# Side-chain requirements of a nanobody against a RelE/ParE toxin

The target is a bacterial RelE/ParE family toxin from a type II toxin-antitoxin system.

Target sequence: MRQFRGIARPAKRKLEAVNAASRLEDLMVPPANRLEKLKGDLKNFYSIRINDQWRVIFRWVDGEPHDVRIVDYH

Starting nanobody, numbered sequentially like the target: QVQLVESGGGSVQAGGSLRLSCVASGDNLSDYVIGWFRQAPGKEREGVAALLWGFRFRYYADSVKGRFTVSLDNAKNTVYLQMNSLKPEDTALYYCAAIYFFFMFPLPEEYVDYWGQGTQVTVSA

Structure prediction before any mutation:
Amino acid sequence: MRQFRGIARPAKRKLEAVNAASRLEDLMVPPANRLEKLKGDLKNFYSIRINDQWRVIFRWVDGEPHDVRIVDYH
Amino acid sequence: QVQLVESGGGSVQAGGSLRLSCVASGDNLSDYVIGWFRQAPGKEREGVAALLWGFRFRYYADSVKGRFTVSLDNAKNTVYLQMNSLKPEDTALYYCAAIYFFFMFPLPEEYVDYWGQGTQVTVSA
């Protein structure tokens, strides 16, 4: 029914991690997050992986996550 | 099941402020995006602001950024929309809405799972 229903629980866990982060480096753990800065049109965004297909992306501004959303990135 | 009850609408002169309230009840509220939509006469309903319950993430339409603030009082299960610097074009019926496990903005009206009954906001010149 909804675009993200099949990944709702793992997505929520990653969103909780972004929400709880005090510093961007907090999101380097666990290593499976594969924290990276995106390029091109999303060059101000960082991503962490939900799985091989889906990522949480966000900007990091003044110590806070902004424009947090989930994208298909396979 | 989620139930949503809006209040706080009314009439105000341009430049004024209003605070809308949306009292939510139901199971698993932390699984929902709670948002505000509005519909002016003769126009399509549009998403205005949203938050994910219990998270610090906030989303706003460009037309209201810097003037409207959405917030949560978790102790009262209440989502607020603080509307400042109101303009006549903000006149609309404002709805509280809940969307299960949706993490995109602007919010698509067709994905809303639960609607409130709406509260009228009228801004006179």

All structures and effects described here are model predictions, and none has been tested by experiment.

## CDR3 between the target's helix and strand

The first step, F102L+F103Y+D113A, is predicted to stabilize the complex greatly. Binder F102 has no steady contact, whereas L102 sits against target F4, I7 and A8. Binder position 103 moves from target L15 and I70 to R2 and F4, with the new tyrosine hydrogen-bonding to the R2 backbone. Position 113 stays off the interface, and binder Y59 loses a hydrogen bond to the target V68 backbone. Broader nonpolar coverage may explain the gain, though no single substitution can be credited. All three are carried forward.

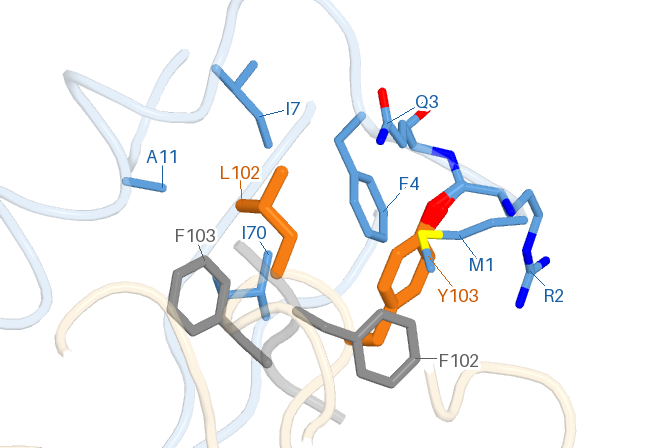
F103Y and F102L near target R2, F4, I7 and I70, with old side chains in gray, new ones in orange and target residues in blue. These views use one predicted model apiece and draw its polar contacts as dashes; the description keeps to bonds found in a majority of the models.

Added to this design, F105G+P108N is predicted to be beneficial. Binder position 105 only grazes target V68 and R69 before and after, and 108 makes no steady contact. Binder Y59 regains its bond to target V68, while binder M104 leaves target I70. Glycine may let the loop settle differently, but the contacts offer no clear explanation. Both substitutions are kept.

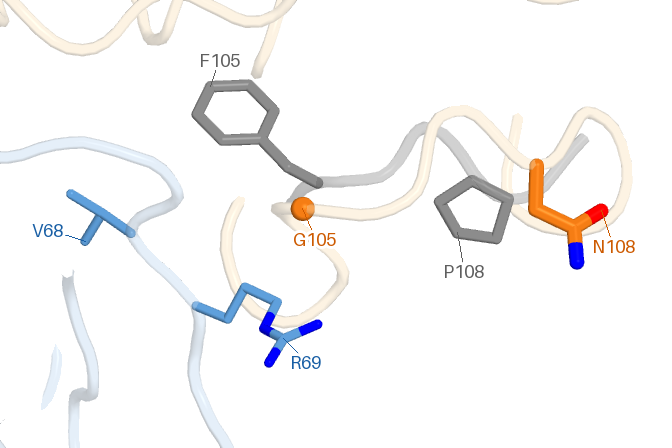
F105G and P108N with target V68 and R69.

M104I is predicted to stabilize the complex further. The methionine touches target L15 and V68, whereas isoleucine lies along V68, R69 and I70. Binder P106 also reaches target R69, although binder F101 loses target I70. A compact, branched hydrophobic side chain probably suits this stretch of strand. This variant becomes the best design so far.

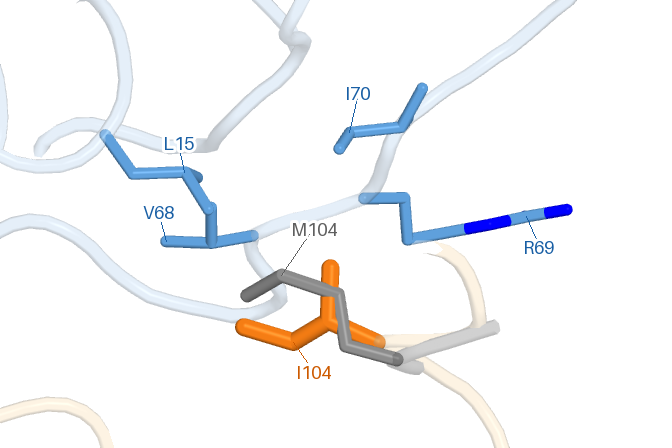
M104I among target L15, V68, R69 and I70.

## CDR2 and the strand edge

R56Y+F57L, in CDR2, is predicted to be strongly deleterious, and no reliable bound arrangement emerges. In the best design so far, binder R56 hydrogen-bonds to target N19 and A21 and forms a salt bridge with E64. Binder F57 covers target L15, V18, N19, P65 and V68. Tyrosine lacks the charge and leucine the broad ring, so either loss could be responsible. Neither substitution is kept.

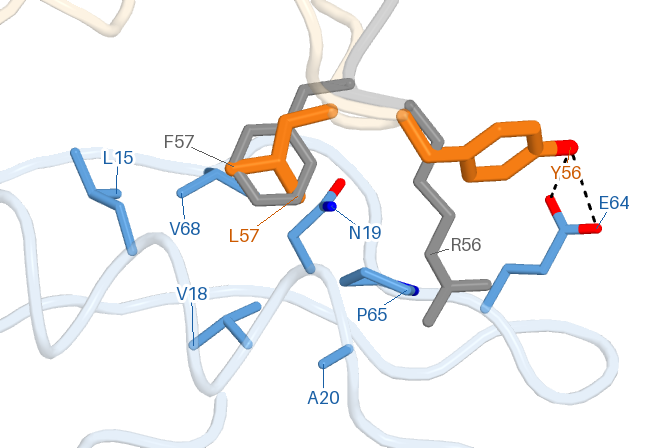
R56Y and F57L near target L15, N19, E64 and P65.

The CDR3 substitution P106Y is predicted to be neutral. Tyrosine preserves the contact with target R69 and adds a hydrogen bond to the I70 backbone, while target V68 passes from binder I104 to binder Y59. An extra hydrogen bond evidently need not improve a design, and proline stays.

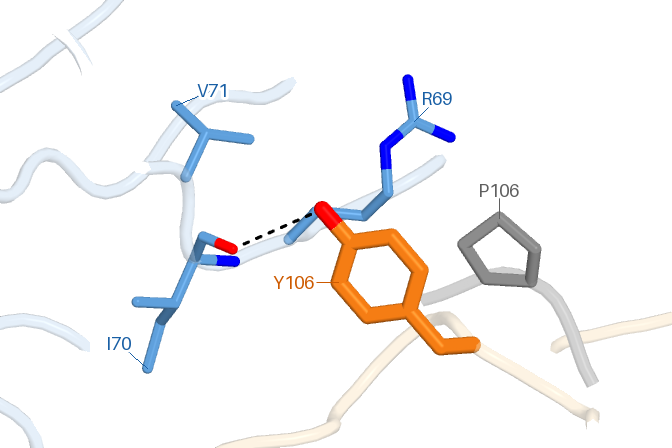
P106Y beside target R69, I70 and V71.

## The patch around target F4 and its neighbors

L102V+Y103V is predicted to destabilize the complex severely, leaving its geometry uncertain. Binder L102 and Y103 both rest on target F4, and the leucine also reaches I7 and A8. Valines may be too short to span this patch, or their branching may distort the loop. The pair is discarded.

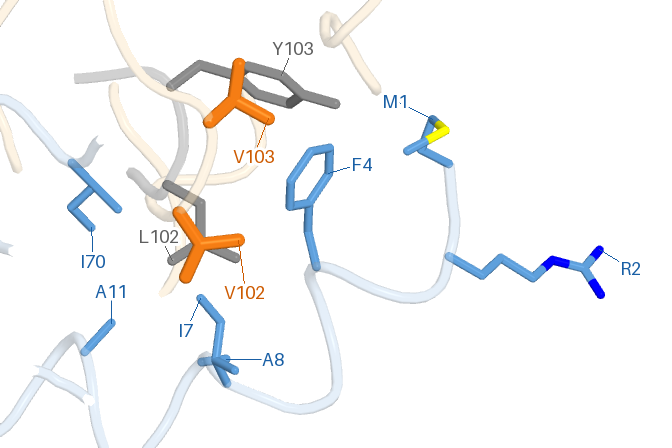
L102V and Y103V near target F4, I7, A8 and A11.

For R56P+Y103L+I104F, the predicted effect is strongly deleterious. Proline still touches target N19 but loses the arginine's hydrogen bonds and salt bridge, and neighboring binder F57 withdraws from target L15 and V18. Binder L103 holds target F4 and adds M1, while F104 merely brushes R69 and I70. With both loops altered, the cost cannot be apportioned, and nothing is retained.

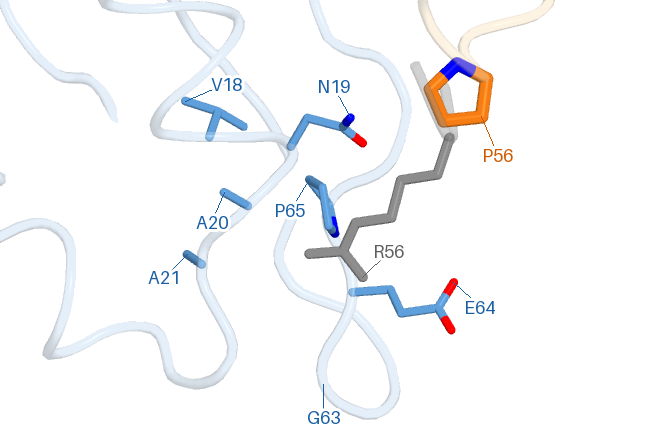
R56P near target N19, A21, E64 and P65.

## Backbone and side chains across the three loops

G54S+G105P is predicted to destabilize the complex markedly. Binder position 54 remains marginal to target N19, and the new proline gains contact with target R69. However, binder F57, Y59 and P106 lose target P65, D67 and R69, respectively. One or both glycines may permit a backbone shape that positions these neighbors, and both stay.

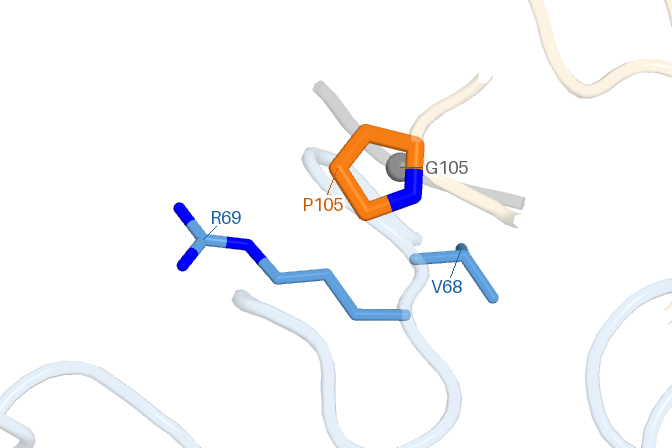
G105P beside target V68 and R69.

The step F101V+L102M is predicted to be highly deleterious. Binder F101 lies across target A8, A11, K12 and L15 on one helical face, whereas valine hardly reaches L15 and I70. Methionine keeps the leucine's partners and adds target A11 and I70. Loss of the ring is therefore the likelier cause, though it is not isolated. Neither substitution is adopted.

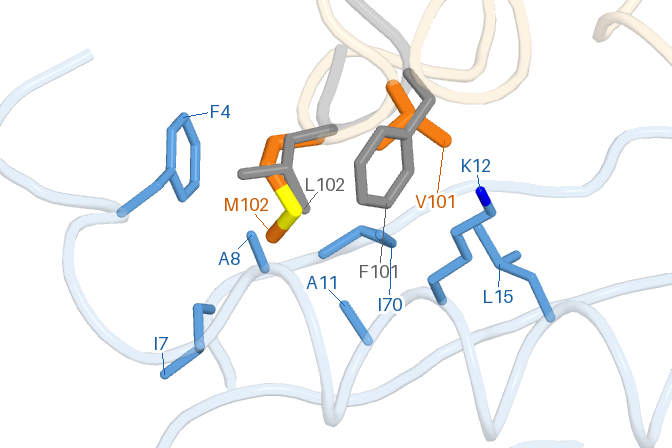
L102M and F101V near target F4, A8, A11, K12 and L15.

D31S+Y103I is predicted to destabilize the complex substantially. In CDR1, serine cannot reproduce the salt bridge between binder D31 and target K12. Isoleucine still meets target F4, but binder L102 loses target I7, and binder I104 and P106 lose target R69. Both the missing charge and a shifted CDR3 may contribute, and the pair is dropped.

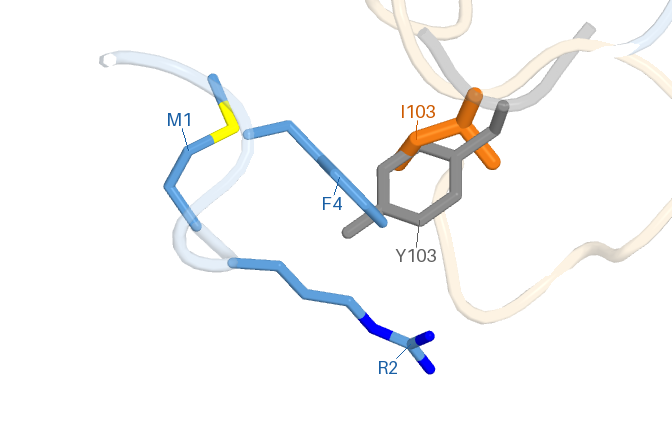
Y103I beside target M1, R2 and F4.

A strongly deleterious effect is predicted for Y100M+Y103G+G105D. Binder position 100 stays peripheral, and D105 finds no steady partner. G103 trades side-chain contact with target F4 for a backbone hydrogen bond to I70, while binder F55 and F101 both release target K12. The new bond apparently cannot offset the lost packing, and the best design so far stands.

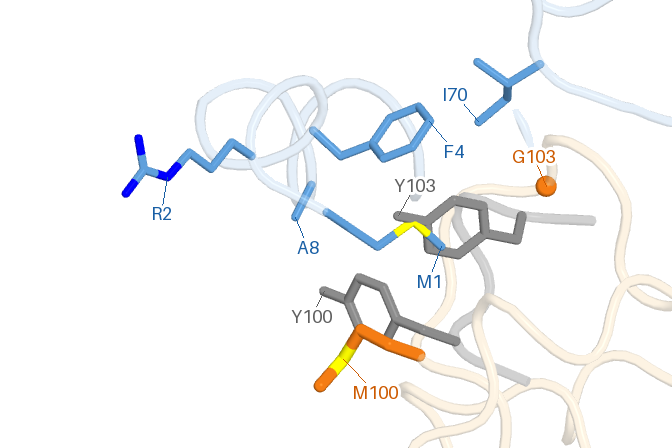
Y103G and Y100M near target M1, F4, A8 and I70.

## CDR1 and CDR2 along the helix

S30K+D31P+F57S is predicted to destabilize the complex drastically, with no dependable binding mode. Binder S30 and D31 otherwise hold target K12 through a backbone hydrogen bond and a salt bridge. The substitutions remove the acid, bring a like charge near K12, and strip away the ring that covers target L15, V18 and V68. Any of these could matter, and none is kept.

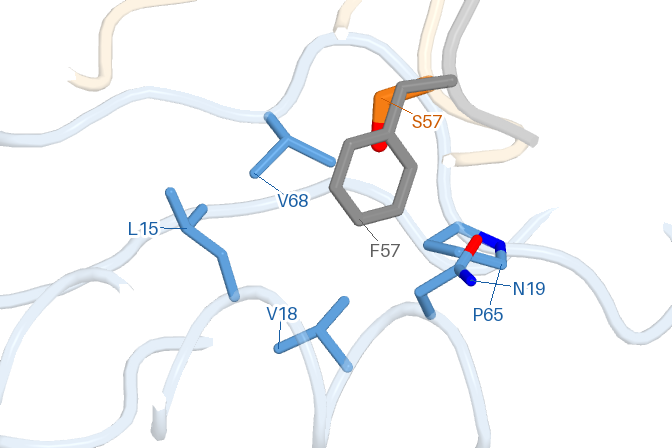
F57S with target L15, V18, N19, P65 and V68.

S30E+F55T+R56A is likewise predicted to be severely deleterious, and the binder cannot be placed with confidence. Threonine is much smaller than binder F55, which covers target K12, L15, E16 and N19, and alanine cannot make the side-chain bonds of R56. Any attraction between the new glutamate and target K12 appears insufficient to compensate. The variant is set aside.

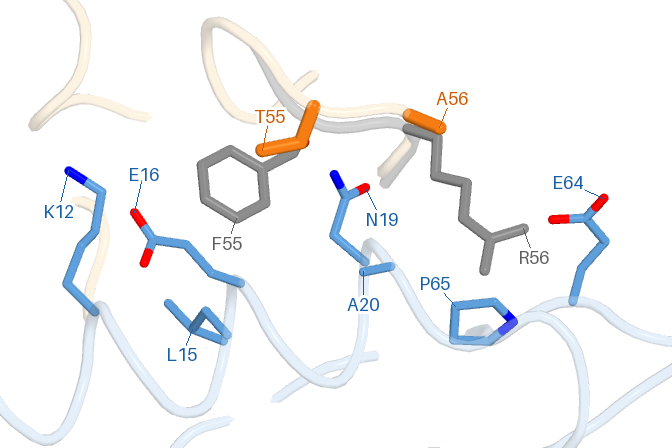
R56A and F55T, laid onto the earlier design's pose, near target K12, L15, N19 and E64.

F57L+Y103L is predicted to destabilize the complex considerably. Binder L57 retains target P65 and V68 but no longer reaches L15, V18 or N19, and binder R56 loses target P65. Binder L103 still contacts target F4. The contacts point to position 57, where leucine seems too small to bridge helix and strand, although a cost at 103 cannot be excluded. Both aromatic residues stay.

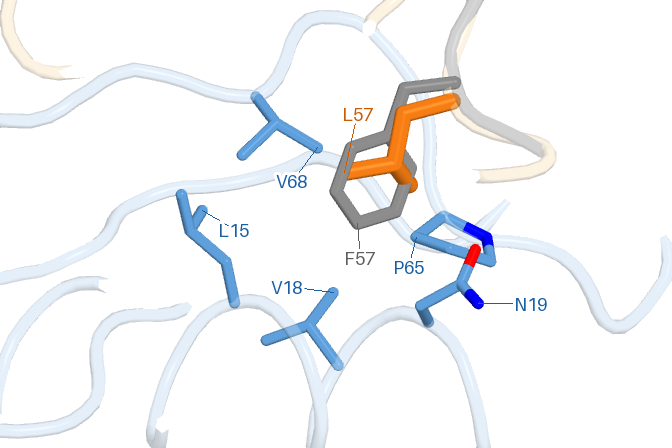
F57L among target L15, V18, N19, P65 and V68.

## CDR3 near target I70

L102F, which restores the starting residue, is predicted to be neutral. The ring keeps target F4 and I7 and exchanges A8 for A11, W54 and I70, while binder I104 loses target V68 and I70. This site seems to accept either large hydrophobic residue, suggesting that the first step's gain did not rest on leucine alone. L102 is retained.

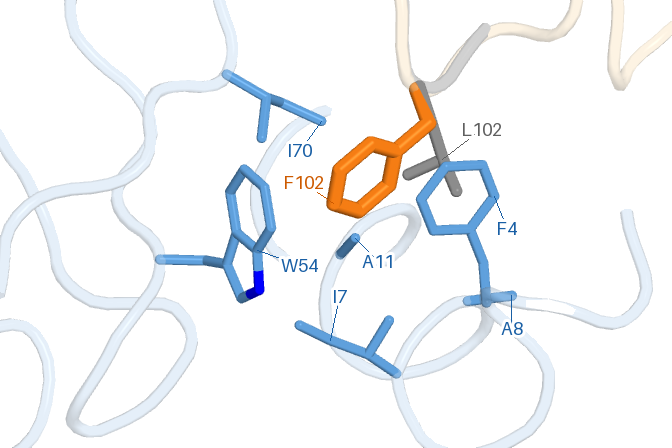
L102F among target F4, I7, A11, W54 and I70.

I104R is predicted to be strongly deleterious. Packing along target V68, R69 and I70 gives way to backbone hydrogen bonds from binder positions 102 and 104 to I70. Binder L102 also moves from target F4 to L15, and binder S30 loses its bond to target K12. A long, charged side chain near target R69 probably fits poorly and displaces the loop, so isoleucine stays.

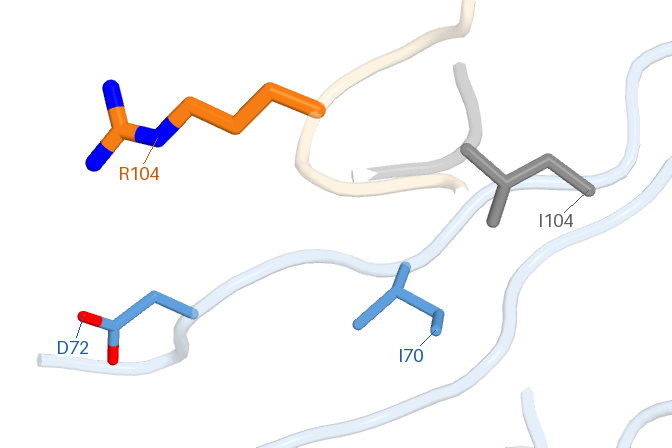
I104R near target I70 and D72, with the old binder laid onto the new pose.

## The interface as a whole

The best design overall comes from the third step. It carries F102L+F103Y+M104I+F105G+P108N+D113A and is predicted to form a far more stable complex than the starting nanobody, with a confidently modelled interface.

Final sequence: QVQLVESGGGSVQAGGSLRLSCVASGDNLSDYVIGWFRQAPGKEREGVAALLWGFRFRYYADSVKGRFTVSLDNAKNTVYLQMNSLKPEDTALYYCAAIYFLYIGPLNEEYVAYWGQGTQVTVSA

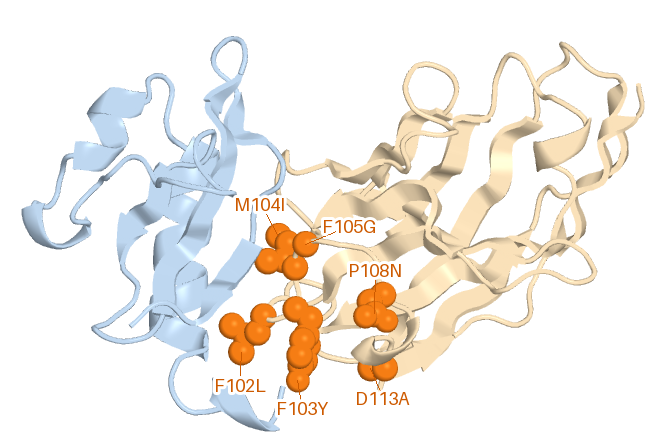
The final complex, with the target in pale blue, the binder in pale orange and side chains that differ from the start as orange spheres.

The predictions favor broad hydrophobic coverage of the target's helical face and adjoining strand. Aromatic rings at binder 55, 57 and 101 surround target L15, with F57 also spanning to P65 and V68. Leucine or phenylalanine at binder 102, together with tyrosine at 103, covers the target F4 patch. Isoleucine at binder 104 suits target V68 to I70, while 106 accepts proline or tyrosine.

Polar anchors flank this surface: an acid at binder 31 for target K12, and arginine at binder 56 for target N19, A21 and E64. Glycines at binder 54 and 105 appear worth preserving.

The predictions disfavor shrinking the aromatic residues, removing either salt bridge, placing arginine at binder 104, or exchanging packing for backbone hydrogen bonds to target I70. Apart from the single substitutions at 102, 104 and 106, these preferences are inferred from contacts and combined substitutions, and are correspondingly less certain.